# Editing a minibinder against a polyketide cyclase

A lone tryptophan sits among phenylalanines and arginines at the binding site of this target, a polyketide cyclase from Actinomycetota. All structures and binding effects here are computed predictions, not experimental findings.

Target sequence: MPPESATITVDTTVSAPADTIYRLLTDLPTLAELGEEVVDMRWAKGETAAVGNVFRGRNRNGWHRWTTTCTVTDADGATFAFDVSYFGFPIARWRYDVTPDDNGGCRVTERMWDRRLEPFKATAHLFTGVRDRVAANDGHMRTTLARLKTRAETV

Starting binder, with 72 residues and three helices: EITKEEDKELIFFLEIFLAAMKKAKASGSPSYPGFKEFLERLYNRAERIAKESGASEEFQRVLSRVKEALKQ

In silico complex, binder last:
């Protein structure tokens, strides 16, 4: 079953153990701090990263604010992934993979798939203030990984 | 379940798609059936939320406007 190509893939290397990085990415307060558009994240079903648990993310860009619902699909100590919806409509899939390297560090890969229905794509800028969501997400995802690296490598 | 902030987001969501459907209909756009179907789905979700969580006066007004517009 070949996976669909992600809309965006970014990665970085981090000089920290993989299990430490996985823990940071699955700690919602930490994950929220890494996101450029994220105000906060809170569990709505369950209290931890486990398949089927649900969290909500409050987001902003200038005066635009929106709240997404995120349902965890993968949480196995190496992969953390979730489906993003807005009032039940598909928005995206997000996935982090943390792969140990030979030197006590790891590689972190962040992927997203755009799942928006065409009517939603046509109007999305009115919700977020962003006309090219893919280009904006590329920048945000690179910033998230850069912040993760700095956070994990700074005492 | 739905916060006051999310109530306002849902109202805005309904308003945007109501306007999009009306514009597509008036212009004879091939996008009209897609917008109508999407708004129908959104309306059904919004109506269910209003029943479960209560609805502000503004929310009720928007629901009524959308319902009427979907009848043609």
């Amino acid at each position: 079953m070949p996976p669909e190509s992600a809309t965006i893939t970014v990665d970085t290397t981090v000089s920290a153990p993989a299990d430490t990085i996985y823990r940071l990415l699955t700690d919602l307060p930490t994950l929220a701090e890494l996101g450029e558009e994220v105000v906060d994240m809170r569990w709505a079903k369950g209290e931890t990263a486990a398949v089927g648990n649900v969290f909500r993310g409050r987001n902003r860009n200038g005066w635009h604010r929106w709240t997404t619902t995120c349902t965890v699909t993968d949480a196995d100590g190496a992969t953390f992934a979730f489906d993003v919806s807005y009032f039940g409509f598909p928005i995206a899939r997000w996935r982090y993979d943390v792969t140990p390297d030979d030197n006590g560090g790891c590689r972190v890969t962040e992927r997203m798939w755009d799942r928006r229905l065409e009517p939603f794509k046509a109007t999305a800028h009115l919700f977020t203030g962003v006309r090219d969501r893919v280009a904006a997400n590329d920048g945000h995802m690179r910033t998230t990984l850069a912040r993760l690296k700095t956070r994990a490598e700074t005492v | 379940e739905i916060t006051k902030e999310e109530d306002k987001e849902l109202i805005f969501f309904l308003e945007i798609f109501l306007a999009a459907m009306k514009k597509a209909k008036a212009s004879g756009s091939p996008s009209y059936p897609g917008f109508k179907e999407f708004l129908e789905r959104l309306y059904n979700r919004a109506e269910r939320i209003a029943k479960e969580s209560g609805a502000s006066e503004e929310f009720q007004r928007v629901l009524s406007r959308v319902k009427e517009a979907l009848k043609q």

Each design edits the template, meaning the best binder so far, and is compared with it.

1. Should the combination of Glu9 to Gln, Ile16 to Val, Met21 to Val and Arg45 to Asn be avoided? No, it boosts predicted binding and becomes the template. In helix 1, Gln9 stays against the target's Trp66 and Phe87 and keeps a hydrogen bond to the Thr67 backbone, but loses those to the Thr67 and Tyr86 side chains. Val16 covers the same target residues as isoleucine, and position 21 has no lasting contact either way. In helix 2, Asn45 still bonds to the target's Phe87 backbone but gives up packing against Gly88 and Phe89. No single edit can take the credit.

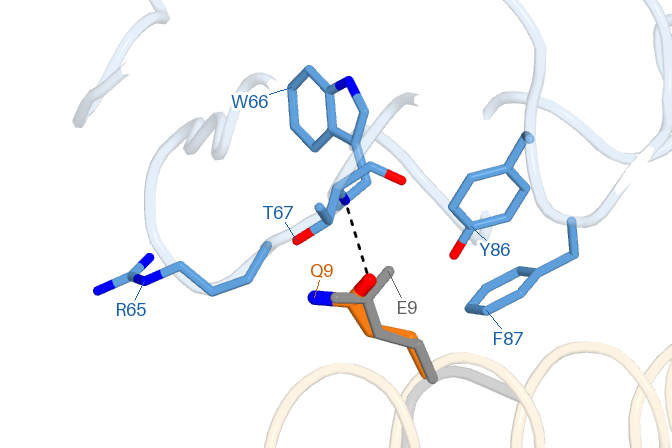
Glu9 to Gln, with the old side chain gray, the new one orange and the target's Arg65, Trp66, Thr67, Tyr86 and Phe87 blue. Throughout, dashed lines are the polar contacts of just the one model drawn; the text counts only contacts that most of the models share.

2. Is it correct to say that Phe35 to Trp outperforms the template? Incorrect; it is predicted to underperform. Phe35, in helix 2, rests on the target's Pro119, and tryptophan also reaches Ala122 and Thr123. The larger ring may fit less comfortably despite touching more surface.

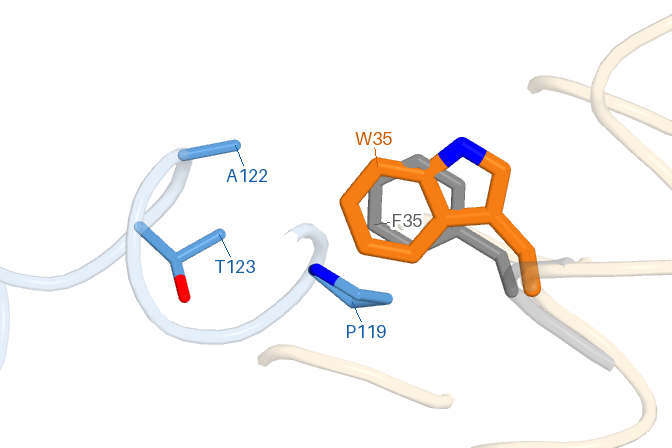
Phe35 to Trp beside the target's Pro119, Ala122 and Thr123.

3. True or false: would Phe13 to Tyr outperform the template? False, modelled binding is far weaker. From helix 1, Phe13 meets the target's aromatic cluster of Tyr86, Phe87, Phe89, Phe120 and Phe127. Tyrosine loses Phe87 and Phe89, and the binder's Glu5, Gln9 and Phe17 also lose contacts. A polar hydroxyl is probably hard to accommodate among these rings.

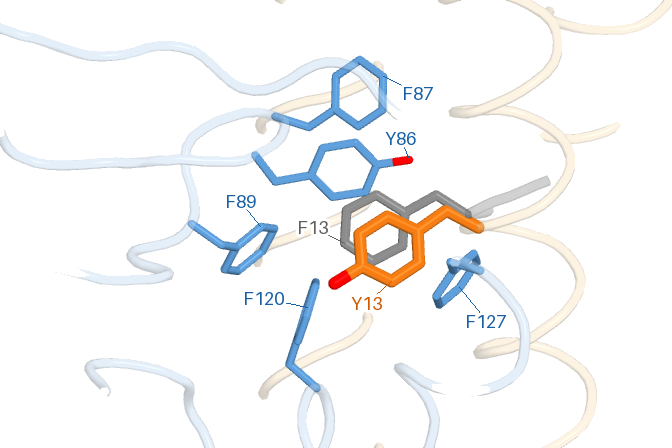
Phe13 to Tyr among the target's Tyr86, Phe87, Phe89, Phe120 and Phe127.

4. Should Ile11 to Val be avoided? No, predicted binding improves, and the edit joins the template. Neither side chain at this helix 1 position stays in touch with the target, so the contacts do not explain the gain.

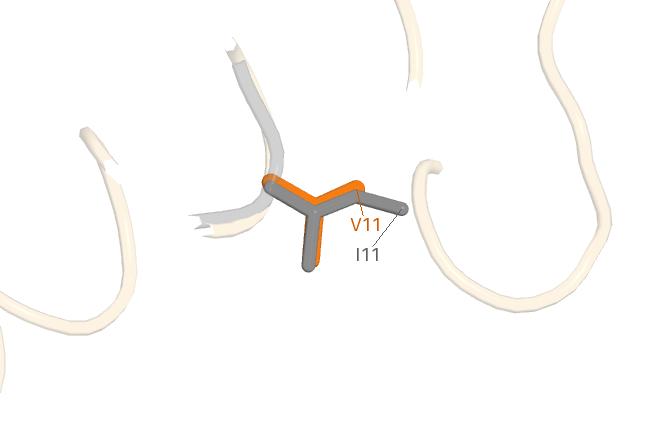
Ile11 to Val, with no target residue near enough to draw.

5. Is it correct that Glu5 to Asp outperforms the template? Incorrect; computed binding is on par, and Glu5 stays. This helix 1 acid trades a salt bridge with the target's Arg58 for one with Arg65, while binder Gln9 gains a hydrogen bond to target Tyr86. Either arginine seems an adequate partner.

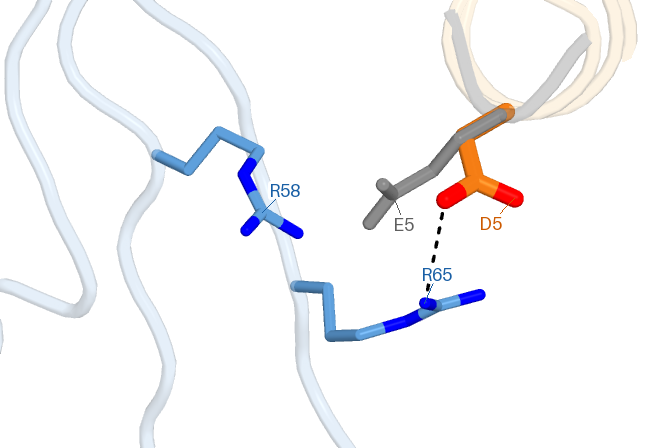
Glu5 to Asp with the target's Arg58 and Arg65.

6. True or false: would Phe13 to Tyr outperform the template now that it carries Val11? False, it is expected to bind far less well. Tyrosine retains only Phe120 and Phe127 of the target's cluster, and the binder's Val16 and Phe17 both come off target Phe127. The repeat supports the idea that the hydroxyl disturbs the surrounding packing.

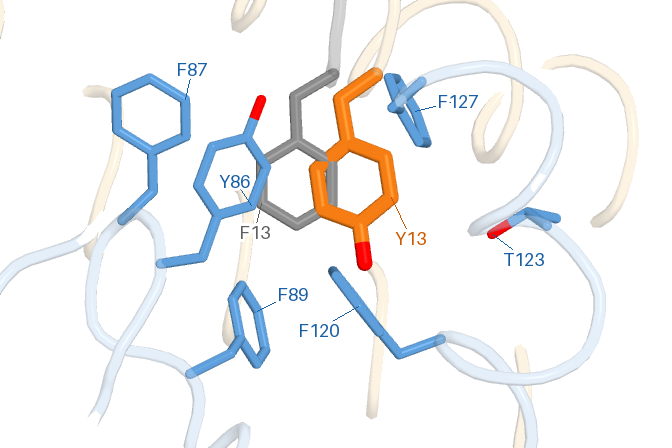
Phe13 to Tyr near the target's Tyr86, Phe87, Phe89, Phe120 and Phe127.

7. Should Glu5 to Phe be avoided? Yes, predicted binding drops. The ring lies against the target's Arg65 and Trp66, but the Arg58 salt bridge is gone. Binder Gln9 loses target Trp66 and its Thr67 backbone bond, though it gains a hydrogen bond to Tyr86. The new packing apparently cannot repay these losses.

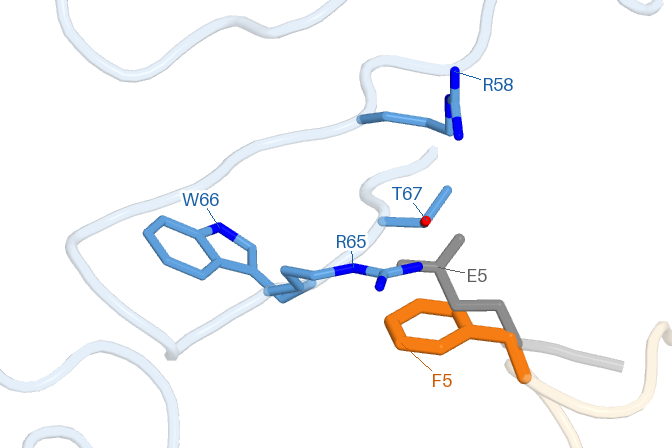
Glu5 to Phe beside the target's Arg58, Arg65, Trp66 and Thr67.

8. Is it correct that Leu10 to Arg, Phe13 to Val, Phe17 to Val and Phe35 to Met together outperform the template? Incorrect; they fall far behind in predicted binding. Arg10 keeps contact with the target's Phe87 but brings a positive charge near its Arg56. Val13 misses target Phe89 and Phe120. Val17, in helix 1, gives up target Pro119, Thr123 and Phe127, and Met35 also leaves Pro119. Charge repulsion and lost aromatic surface may both contribute.

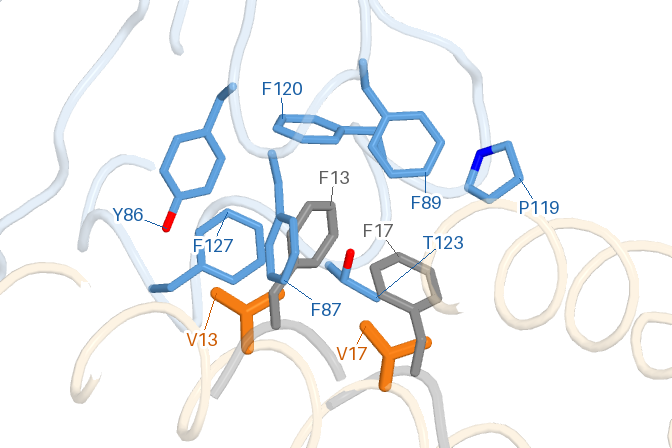
Phe13 to Val and Phe17 to Val, with target residues including Phe89, Pro119, Phe120 and Phe127.

9. True or false: would Gln9 to Glu outperform the template? False, the two are predicted to roughly tie, and Gln9 stays. Glutamate restores the hydrogen bonds to the target's Thr67 and Tyr86 side chains and keeps the other contacts. The cost of drawing a charge out of water may cancel their benefit.

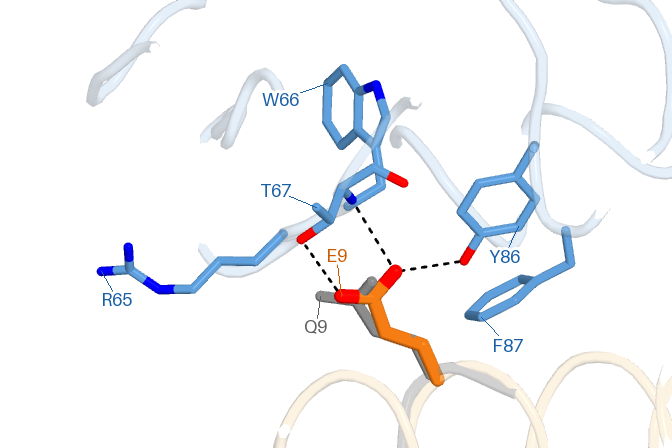
Gln9 to Glu near the target's Trp66, Thr67, Tyr86 and Phe87.

10. Should Phe38 to Tyr be avoided? Yes, modelled binding drops sharply. Phe38, in helix 2, nestles against the target's Phe89, Leu117, Pro119 and Phe120, and tyrosine loses Pro119 and Phe120. Binder Glu5 and Phe17 also part from target Arg58 and Phe127, respectively. This nonpolar patch seems to have little room for a hydroxyl.

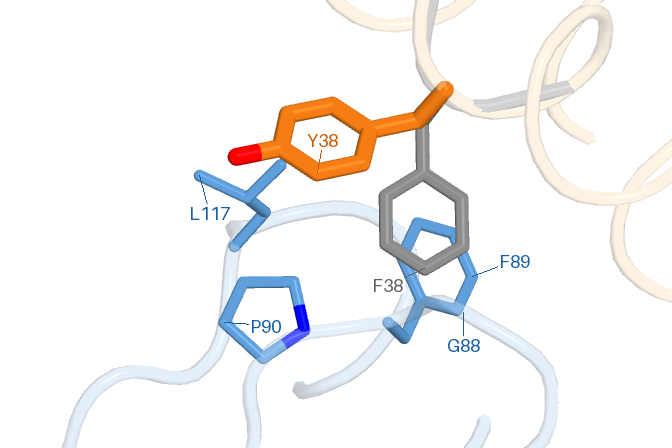
Phe38 to Tyr near the target's Gly88, Phe89, Pro90 and Leu117, with the old binder laid onto the new pose.

11. Is it correct that Glu5 to Gly outperforms the template? Incorrect; it is expected to underperform. Glycine has no side chain to pair with the target's Arg58, although binder Gln9 gains a hydrogen bond to target Tyr86. The missing charge is a likely cause, and glycine may also loosen the helix.

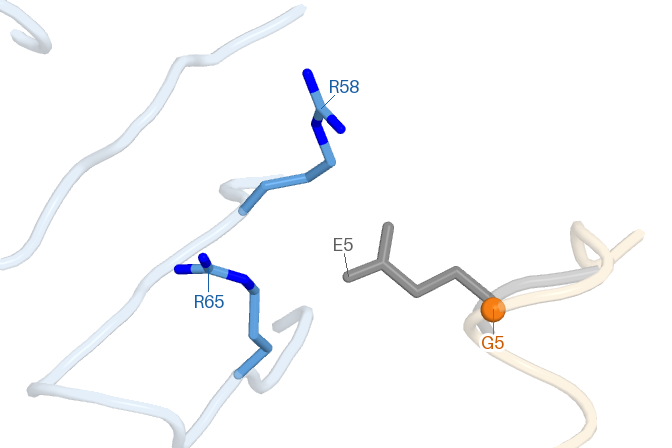
Glu5 to Gly with the target's Arg58 and Arg65.

12. True or false: would Ile2 to Met outperform the template? False, predicted binding is about equal, and Ile2 stays. In the binder's opening loop, isoleucine only grazes the target's Arg56, and methionine only grazes its Phe87. Neither contact seems to count for much.

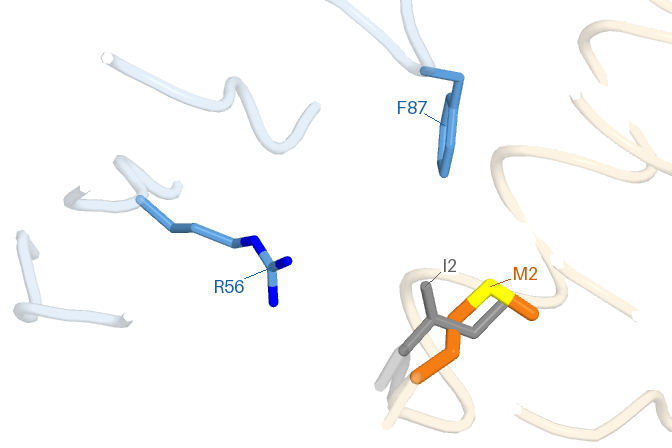
Ile2 to Met near the target's Arg56 and Phe87.

13. Should the combination of Glu1 to Gln, Phe13 to Leu, Phe17 to Gln and Leu42 to Tyr be avoided? Yes, predicted binding falls steeply. In the template, the Glu1 backbone hydrogen-bonds to the target's Arg56, both phenylalanines cover its hydrophobic surface, and Leu42 in helix 2 meets its Phe89. This design cannot be placed reliably on the target, so its contacts are unknown. Losing both rings is a plausible cause, but no edit is isolated.

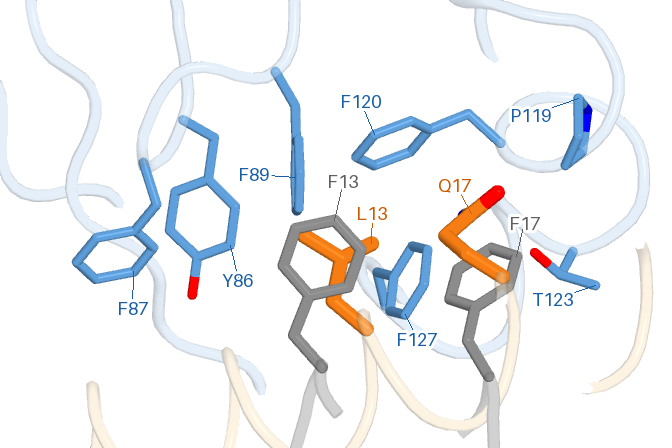
Phe13 to Leu and Phe17 to Gln, with target residues including Phe87, Pro119, Phe120 and Phe127.

14. Is it correct that Phe35 to Tyr outperforms the template? Incorrect; modelled performance is on par, and Phe35 stays. Both rings rest on the target's Pro119. A hydroxyl is tolerated here, unlike at binder positions 13 and 38, perhaps because it can face water.

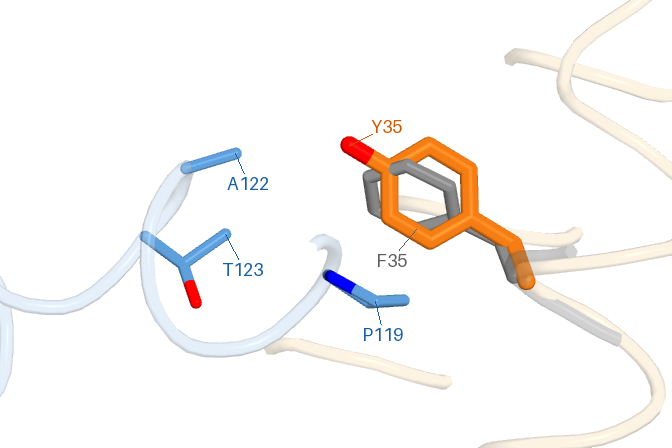
Phe35 to Tyr beside the target's Pro119, Ala122 and Thr123.

15. True or false: would Glu1 to Gln, Glu6 to His, Phe13 to Tyr and Arg41 to His together outperform the template? False, predicted binding is much weaker. Besides changing the loop's first residue, the edits remove Glu6 of helix 1, which forms a salt bridge with target Arg56, and Arg41 of helix 2, which leans on target Phe89. The new binding arrangement is too uncertain to read. Tyr13 is very costly alone and could account for the drop, leaving the other edits unjudged.

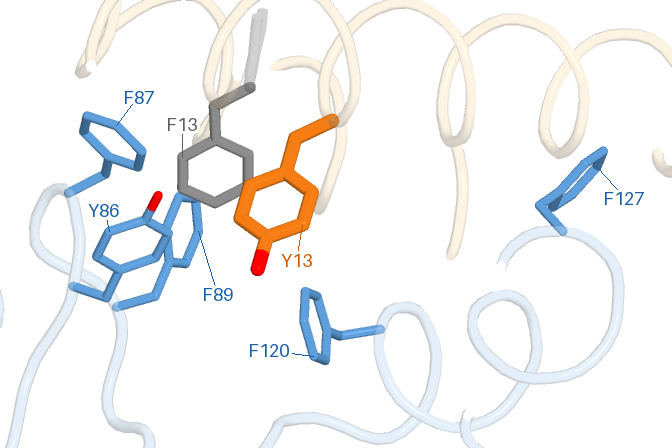
Phe13 to Tyr with the target's Tyr86, Phe87, Phe89, Phe120 and Phe127.

16. Should Phe38 to Trp be avoided? Yes, computed binding drops a long way. Phenylalanine fits against the target's Phe89, Leu117, Pro119 and Phe120, whereas the tryptophan design has no dependable placement. Taken with the tyrosine result, this suggests a space that resists anything larger than phenylalanine.

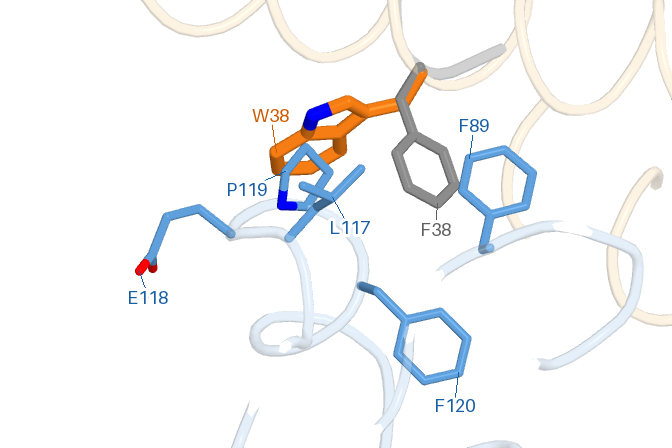
Phe38 to Trp, laid onto the earlier design's pose, near the target's Phe89, Leu117, Pro119 and Phe120.

17. Is it correct that Phe17 to Asn, Lys25 to Arg, Asn45 to Arg and Val66 to Ala together outperform the template? Incorrect; they are predicted to underperform. Asn17 leaves the target's Pro119 and merely brushes Thr123 and Phe127, while Arg45 loses the bond to its Phe87 backbone. Binder positions 25 and 66 have no settled contact before or after. Binder Phe35 gains target Ala122, but binder Glu5 loses its salt bridge. Thinner packing at position 17 is one of several possible causes.

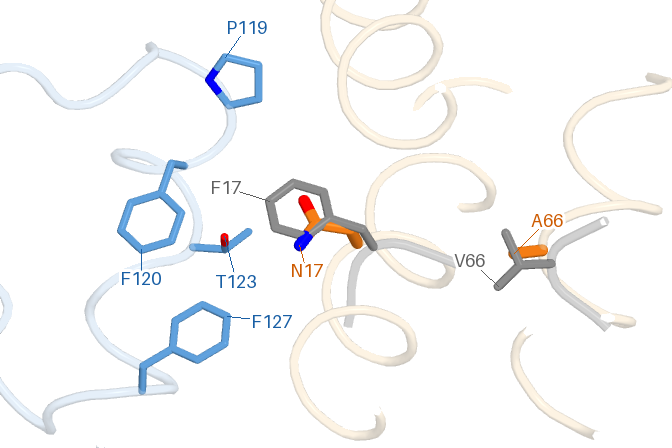
Phe17 to Asn and Val66 to Ala, with the target's Pro119, Phe120, Thr123 and Phe127.

18. True or false: would Gln9 to Glu, Phe17 to Thr, Ser27 to Ala and Ser53 to Asn together outperform the template? False, expected binding is weaker. Glu9 regains its bonds to the target's Thr67 and Tyr86, while Thr17 loses hold of target Pro119, Thr123 and Phe127. Since Glu9 is neutral alone and positions 27 and 53 make no sustained contact, the missing ring is the likeliest cause, though it is not tested separately.

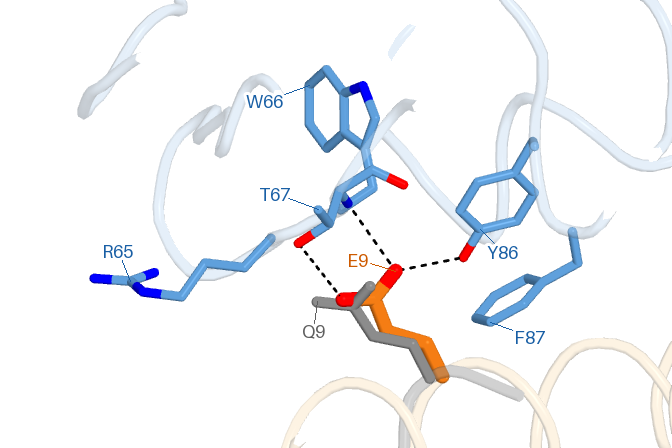
Gln9 to Glu beside the target's Trp66, Thr67, Tyr86 and Phe87.

19. Should Phe59 to Leu be avoided? No, it boosts predicted binding and is kept. Neither residue at this helix 3 position engages the target steadily, so the contacts offer no explanation. A change in the binder's own packing is one possibility.

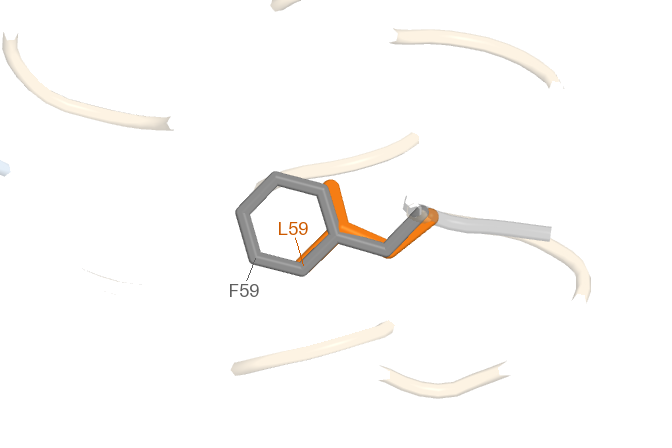
Phe59 to Leu, with no target residue near enough to draw.

Design 19 is the best overall and is predicted to bind far better than the start. It carries Glu9 to Gln, Ile11 to Val, Ile16 to Val, Met21 to Val, Arg45 to Asn and Phe59 to Leu, and its interface is modelled with confidence.

Final sequence: EITKEEDKQLVFFLEVFLAAVKKAKASGSPSYPGFKEFLERLYNNAERIAKESGASEELQRVLSRVKEALKQ

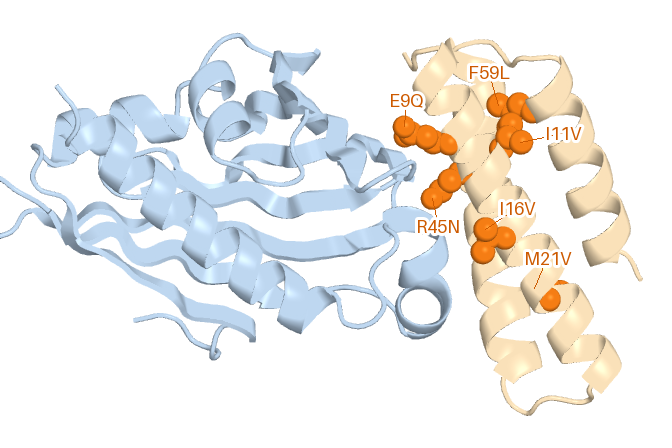
The final complex, with the target pale blue, the binder pale orange and side chains that differ from the start as orange spheres.

Against this target, the predictions favor a closely fitted hydrophobic center. Binder Phe13 meets the aromatic cluster, and Phe38 meets the target's Phe89, Leu117, Pro119 and Phe120. Phe17 also appears worth keeping, though that evidence comes only from combined edits. Around them, binder Phe12 and Val16 cover target Leu126 and Phe127, binder Leu10 touches target Phe87, and binder Arg41 and Leu42 lean on target Phe89. Position 35 accepts phenylalanine or tyrosine.

At the edge, the predictions favor an acid at binder position 5 facing the target's arginines, and the best design retains Glu6 there too. Position 9 takes glutamine or glutamate and, like Asn45, hydrogen-bonds to the target's backbone. Smaller hydrophobic residues at positions 11 and 59 help without steady target contact. The predictions argue against tyrosine at 13 or 38, tryptophan at 35 or 38, and removing the negative charge at 5.